Designing a minibinder against a putative anti-sigma factor antagonist

The target is a putative anti-sigma factor antagonist from unclassified bacteria, and its sequence, which may be one domain of the protein, is: MELMIERDGARVNIKPEEEIHFDNYKEVEAAIVKEIEAGATEVSLDLSNVTTLYSMTLGMFNKIAAAISEKGGRFVLTNINSDIRKVMKATRLDKIITVR

The starting binder is: SVESLKDFFISLARQESDKSALRSLRKTMEERFYELISEASSAAERSRYFEILMEAEAIPLELERKAQ

Predicted complex (target, then binder):
């Protein structure tokens, strides 16, 4: 899958260019983990091209949030639609992931 | 229990042949799991619930794709 990645010091912005599905979500996970391992303290995932979060993607977000929090960093979601915002609130993942 | 909840929804999905009904059932299942996830006390417990939800969704999603 195509990902736009912009780095500004220890802050990284990642933008998937397509929907996140079963057959590509691990590529997104790998890109984020790579940035965390490289020392990123803030990783922002721009979801402007993503309309729905599936259970595997939510599970991935939970793991990423835990991993970056152990290093004192934060995981950020940007440009989410109203359905995604409802899911983040319903799961309370919005308490451990910054939603902008 | 969370495994019992999974088994219950899979059993209901196997009895359903309508695409719209299968989608609605899957959404209801997701809502129940989201409540459990929201009450979880740790990242590990949330991960376990997401894994079970992924397992539970596989069968309804396949049935939904095949239904009219």
């Amino acid at each position: 899958m195509e990902l736009m990645i912009e780095r500004d010091g220890a802050r990284v912005n990642i933008k998937p260019e397509e929907e996140i599905h079963f057959d590509n979500y691990k590529e997104v996970e790998a890109a984020i983990v790579k940035e965390i391992e490289a020392g990123a303290t803030e990783v922002s995932l721009d979801l402007s091209n993503v309309t729905t979060l599936y259970s595997m993607t939510l599970g991935m977000f939970n793991k990423i949030a835990a991993a970056i929090s152990e290093k004192g960093g934060r995981f950020v979601l940007t440009n989410i639609n109203s359905d995604i915002r409802k899911v983040m609130k319903a799961t309370r993942l919005d308490k451990i992931i910054t939603v902008r | 229990s969370v495994e019992s909840l999974k088994d219950f929804f899979i059993s209901l999905a196997r009895q359903e042949s309508d695409k719209s009904a299968l989608r609605s059932l899957r959404k209801t299942m997701e809502e129940r799991f989201y409540e459990l996830i929201s009450e979880a006390s740790s990242a590990a417990e949330r991960s376990r619930y997401f894994e079970i939800l992924m397992e539970a969704e596989a069968i309804p999603l396949e049935l939904e794709r095949k239904a009219q």

All structures and effects on binding described here are computed predictions, and none has been measured in a laboratory.

The first variant combines I37H, R46M and M54Y, and the calculation strongly disfavors it relative to the starting design, which serves as the baseline. In that baseline, binder Ile37 rests against target Thr91, Arg46 hydrogen bonds to target Asn62, and Met54 lies against target Ser55 and Met56. The variant cannot be placed reliably, so its new contacts are unknown and no single mutation can be blamed.

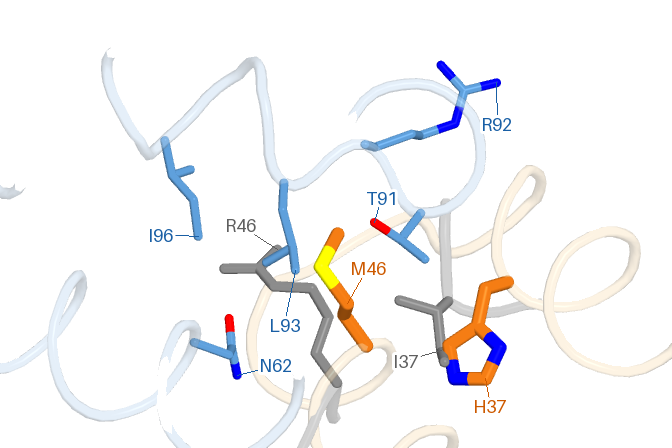
R46M and I37H are shown near target Asn62, Thr91 and Arg92, with old side chains in gray, new ones in orange and target residues in blue. Each close-up shows one of several predicted models, with close polar atoms joined by dashes; the text counts only contacts that most of the models share.

Y34F, E51L and E57M together are also strongly disfavored. Binder Tyr34, on the second helix, normally covers target Leu58, Val87, Ala90 and Thr91. On the third helix, Glu51 grazes target Lys63 and Glu57 hydrogen bonds to target Ser55. Methionine cannot replace that polar bond, a plausible cost, although the model finds no dependable arrangement to inspect.

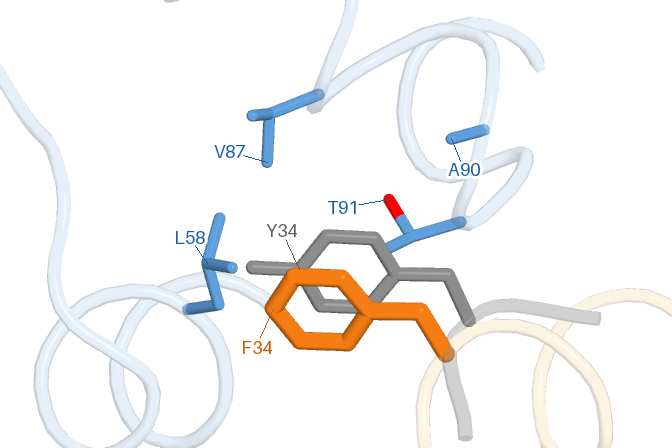
Y34F is shown with target Leu58, Val87, Ala90 and Thr91.

The pair S38I and A43G falls far below the baseline in the calculation. Binder Ser38 sits against target Thr91 and Arg92, and the backbone of Ala43 bonds to target Asn62. Branched isoleucine may fit poorly and glycine may loosen the third helix, but the predicted complex is too uncertain to tell.

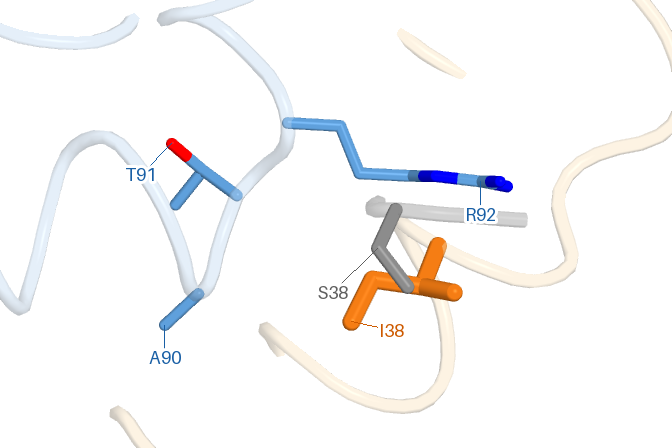
S38I is shown beside target Ala90, Thr91 and Arg92.

S38A with M54S is favored by the calculation. Binder Ala38 keeps the contacts that serine made with target Thr91 and Arg92. Ser54 trades methionine's packing for a hydrogen bond to the backbone of target Met56, suggesting that a small polar group suits this close approach. The two contributions cannot be separated, and both mutations enter the baseline.

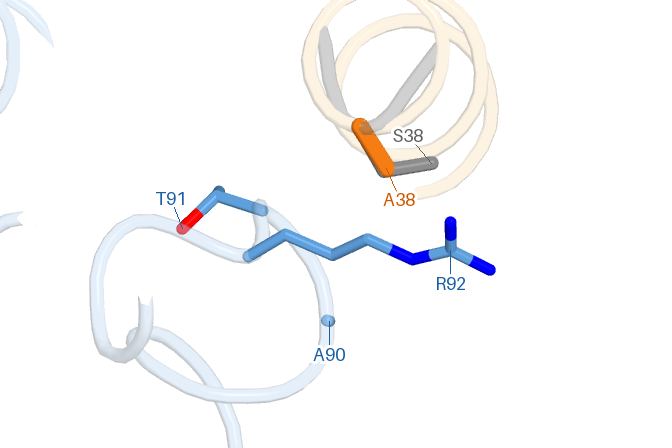
S38A is shown beside target Ala90, Thr91 and Arg92.

The calculation strongly disfavors the next set, F50Y, E51D and E57W, and gives it no trustworthy placement. In the baseline, binder Phe50 occupies a largely nonpolar surface formed by target Leu58, Gly59, Asn62 and Leu93, while Glu51 has no lasting partner. Tyrosine may bring an unsatisfied hydroxyl onto that surface, and tryptophan removes the carboxylate with which Glu57 bonds to target Ser55.

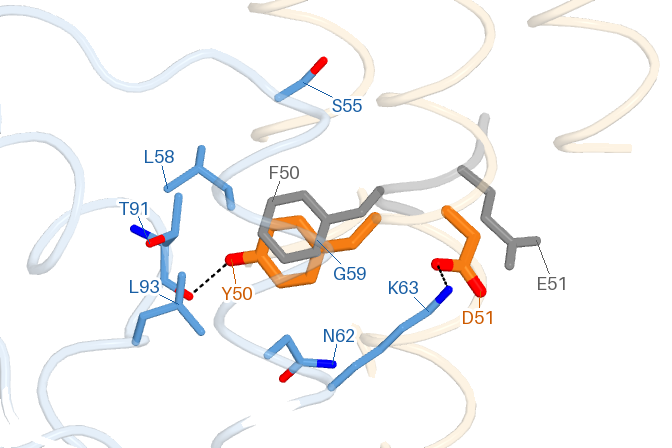
F50Y and E51D are shown near target Leu58, Gly59, Asn62, Lys63 and Leu93.

I37T with S54Q is strongly disfavored. Binder Thr37 only brushes target Thr91, and Ala38 loses touch with it. Gln54 lies against target Met56 and forms a backbone hydrogen bond with Ser55, but the serine's bond to the Met56 backbone is gone. New contacts from binder Phe50 and Glu57 evidently do not compensate.

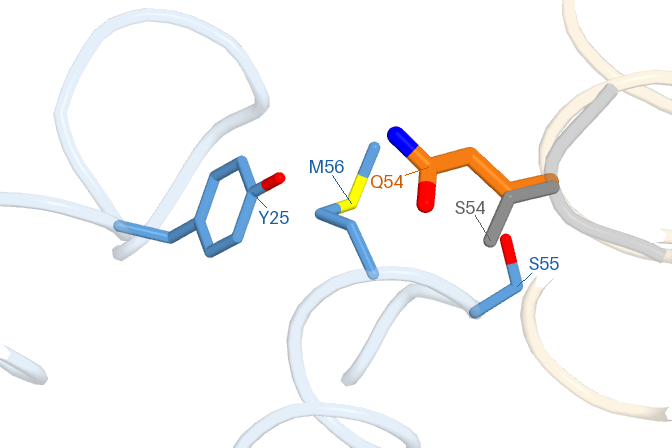
S54Q is shown with target Tyr25, Ser55 and Met56.

K6A, A43S and A58R come next, and the calculation favors them. Binder Ser43 retains the backbone bond to target Asn62 and adds another through its hydroxyl, while Ser47 also bonds to that asparagine. An amide both donates and accepts hydrogen bonds, so these serines are a plausible source of the gain. Binder positions 6 and 58 make no persistent contact before or after, though indirect effects remain possible. All three mutations are carried forward.

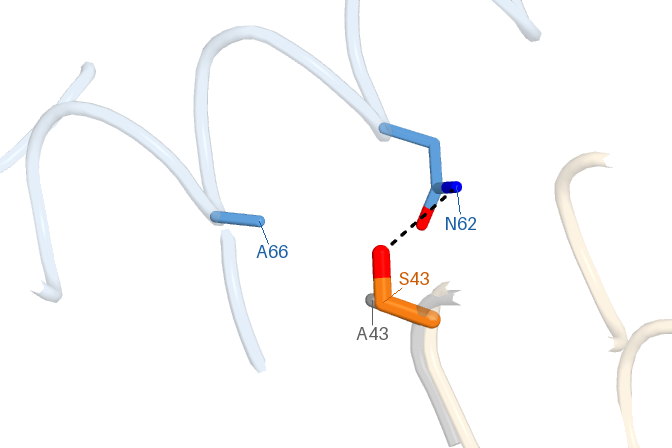
A43S is shown with target Asn62 and Ala66.

Combining I37Q and R46S gives a strongly disfavored variant. Binder Gln37 still meets target Thr91 and even bonds to its backbone, but Ser46 is too short to reach target Asn62 as arginine did. Binder Ser43 loses its backbone bond to Asn62, and Tyr34 and Ala38 lose some packing, while Leu61 and Glu62 gain contact with target Phe22. A new hydrogen bond need not mean a better interface.

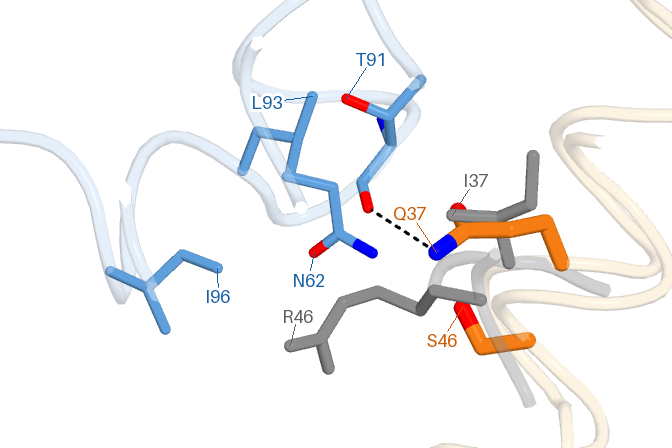
R46S and I37Q are shown near target Asn62, Thr91 and Leu93.

A38H with F50W is favored by the calculation. Binder Trp50 keeps the phenylalanine's partners and extends to target Ser55 and Thr91. His38 lies against target Ala90 and Arg92, rather than Thr91 and Arg92, and makes a backbone hydrogen bond with the arginine. Binder Leu53, Ser54 and Glu57 engage target Ser55 more fully, although Tyr34 releases target Leu58 and Ala90, and Ser43 loses its backbone bond. Broader coverage by the rings probably helps, and both mutations join the baseline.

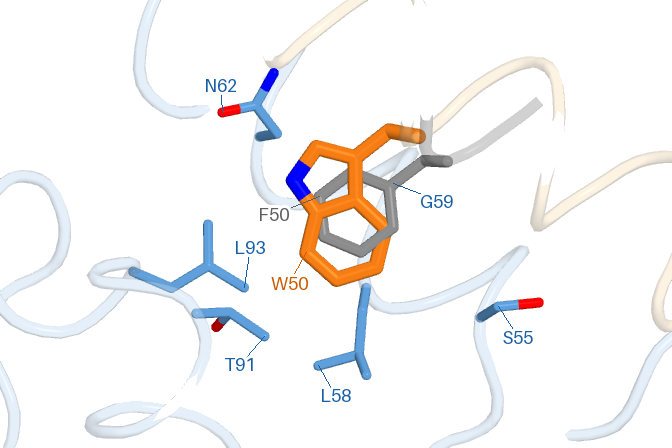
F50W is shown against target Ser55, Leu58, Gly59, Asn62, Thr91 and Leu93.

R26I with L61Y is strongly disfavored. Binder Arg26 only skims target Tyr54, and isoleucine makes no regular contact. Leu61 nestles among target His21, Phe22, Tyr54 and Met56, whereas Tyr61 misses Met56. Farther away, binder Ile37 leaves target Thr91 and His38 loses its backbone bond, as though the larger ring shifts the whole binder.

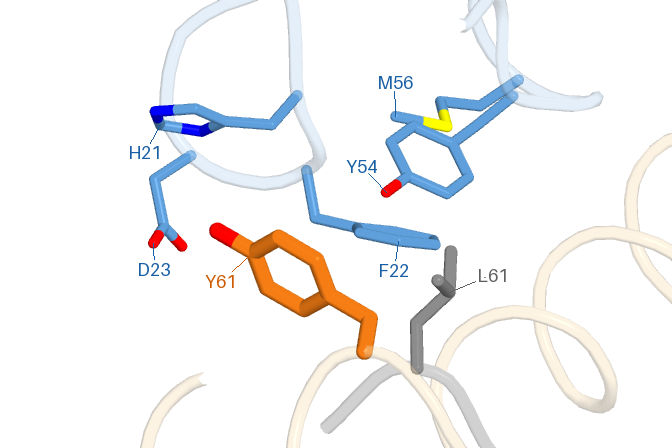
L61Y is shown among target His21, Phe22, Asp23, Tyr54 and Met56.

The calculation likewise rates Y34M, S47N and R65S far below the baseline. They replace the binder's ring over target Val87 and Thr91, its hydroxyl partner for target Asn62, and an arginine that rests on target Phe22 and forms a salt bridge with Asp23. With no reliable complex predicted, these changes cannot be weighed separately.

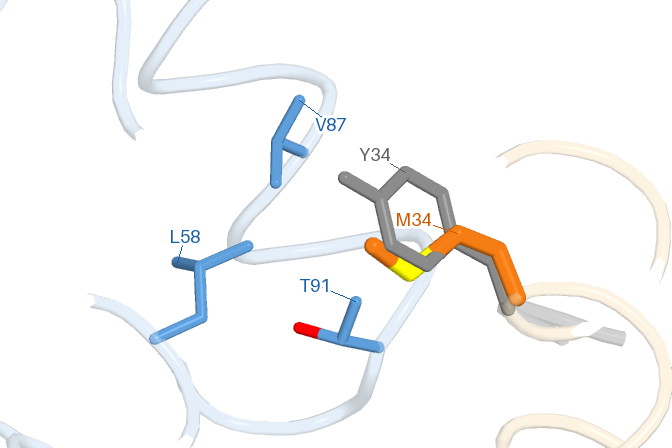
Y34M is shown with target Leu58, Val87 and Thr91.

H38K, L53E and L61Y are strongly disfavored as a group. Binder Lys38 retains only contact with target Arg92, itself positively charged. Glu53 hydrogen bonds to target Ser55 but gives up leucine's packing. Tyr61 again misses target Met56, and now His21 too, which adds to the suspicion that leucine fits this spot better. Binder Arg58 also loses a bond that it makes in the current baseline to the backbone of target Phe22.

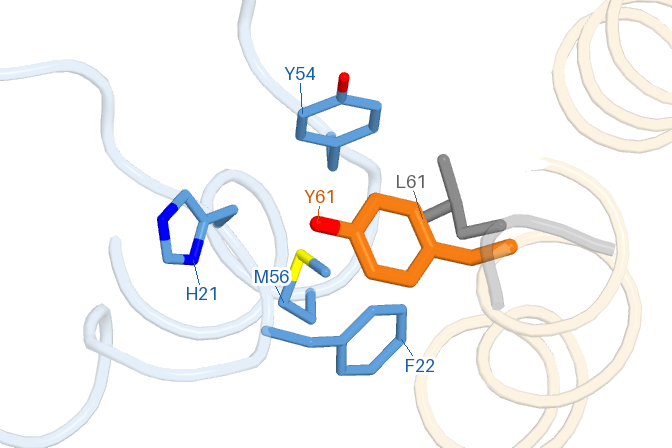
L61Y is shown with target His21, Phe22, Tyr54 and Met56.

For E30S, L53K and E57G, the calculation is again strongly unfavorable, and it settles on no credible placement. Binder Glu30 has only a glancing contact with target Tyr54, but Leu53 and Glu57 both press against and hydrogen bond with target Ser55. Glycine removes the side chain at 57 and tends to destabilize a helix, either of which could matter.

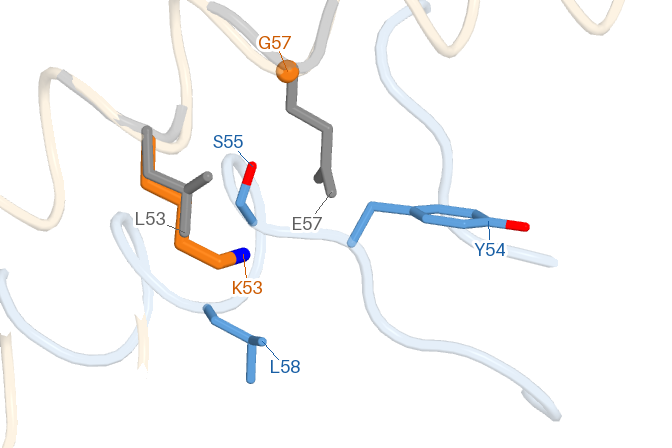
E57G and L53K, laid onto the earlier design's pose, are shown near target Tyr54, Ser55 and Leu58.

Y34F with L53S is essentially neutral in the calculation, and the baseline stands. Binder Phe34 keeps target Val87 and Thr91 and adds Leu58, so the tyrosine hydroxyl appears dispensable. Ser53 hydrogen bonds to target Ser55 in place of leucine's contacts, while binder Ser47 loses target Asn62 and Trp50 loses Ser55. Gains and losses may cancel, but the result hints that Y34F was not the main problem in its earlier combination.

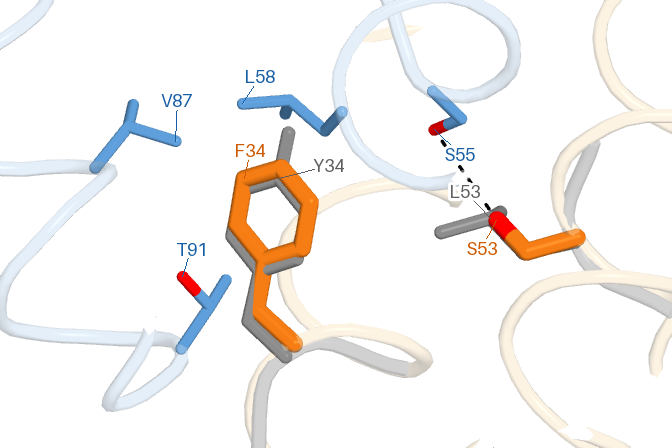
Y34F and L53S are shown with target Ser55, Leu58, Val87 and Thr91.

S54T together with R65D is strongly disfavored by the calculation. Binder Thr54 still touches target Met56 but lacks the serine's bond to the Ser55 backbone, and neighboring residues lose contacts with Ser55 as well. Asp65 scarcely reaches target Phe22 and replaces the salt bridge partner of target Asp23 with a like charge. Binder Arg46 also ends up near the similarly charged target Arg92. Both crowding and repulsion are plausible explanations.

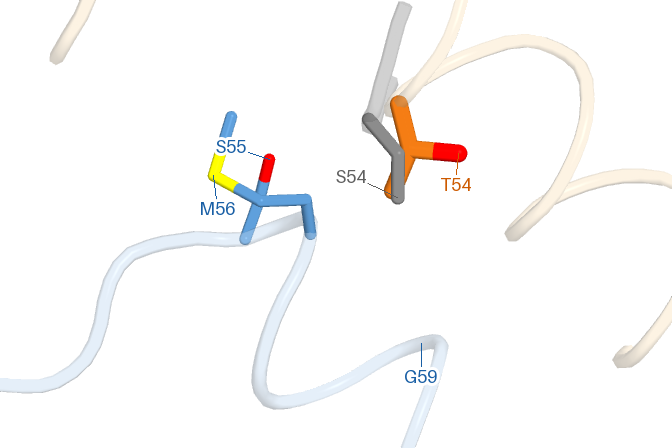
S54T is shown with target Ser55, Met56 and Gly59.

W50Y and L53H yield another strongly disfavored variant. Binder Tyr50 holds target Leu58, Gly59 and Asn62 but gives up Ser55, Thr91 and Leu93. His53 touches and bonds to target Ser55, while binder Ser47, Glu57 and Arg58 each lose a hydrogen bond and Glu57 finds new partners in target Tyr54 and Met56. The reduced coverage at position 50 is a likely contributor.

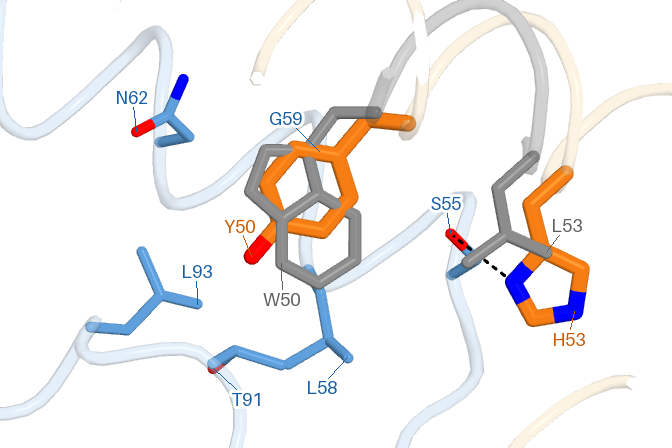
W50Y and L53H are shown near target Ser55, Leu58, Gly59, Asn62, Thr91 and Leu93.

The calculation strongly disfavors I37V with E57D, although each mutation removes just one carbon. Binder Val37 hardly reaches target Thr91. Asp57 still touches and bonds to target Ser55 but loses the bond to its backbone, and binder Trp50 slips off that serine. Side chain length seems to matter even when the chemistry is conserved.

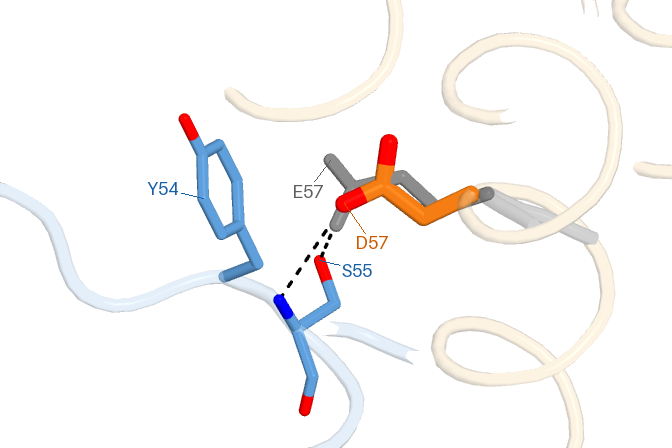
E57D is shown with target Tyr54 and Ser55.

The best design is therefore the baseline established by A38H and F50W. It differs from the start by K6A, S38H, A43S, F50W, M54S and A58R, is strongly favored over it, and has a confidently predicted interface. Its sequence is: SVESLADFFISLARQESDKSALRSLRKTMEERFYELIHEASSSAERSRYWEILSEAERIPLELERKAQ

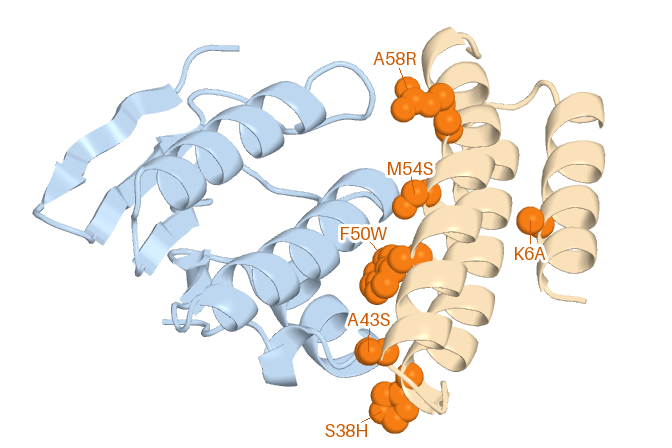
The final complex is shown with the target in pale blue, the binder in pale orange and the side chains that differ from the start as orange spheres.

Because every variant changes several residues, the preferences at individual positions remain inferences. The predictions favor a large aromatic side chain at binder position 50, with tryptophan spanning the target surface from Ser55 to Leu93. On the binder's second helix, they favor tyrosine or phenylalanine at 34, isoleucine at 37 and histidine at 38, covering target Val87 and Ala90 through Arg92. Target Ser55 and Met56 are best met by a small serine at binder position 54 and a full-length glutamate at 57, with leucine or possibly serine at 53. Serines at binder positions 43 and 47 and arginine at 46 accompany the favored designs near target Asn62, though only Ser47 bonds to it in the final model. Around target Phe22 and Asp23, the predictions favor binder Arg58 for a backbone bond, Leu61 for nonpolar packing and Arg65 for the salt bridge.

The changes to avoid, on this computed evidence, are tyrosine at binder position 50 or 61, a shorter or polar residue at 37, anything larger than serine at 54, replacement of Glu57, and loss of the arginine at 46 or 65.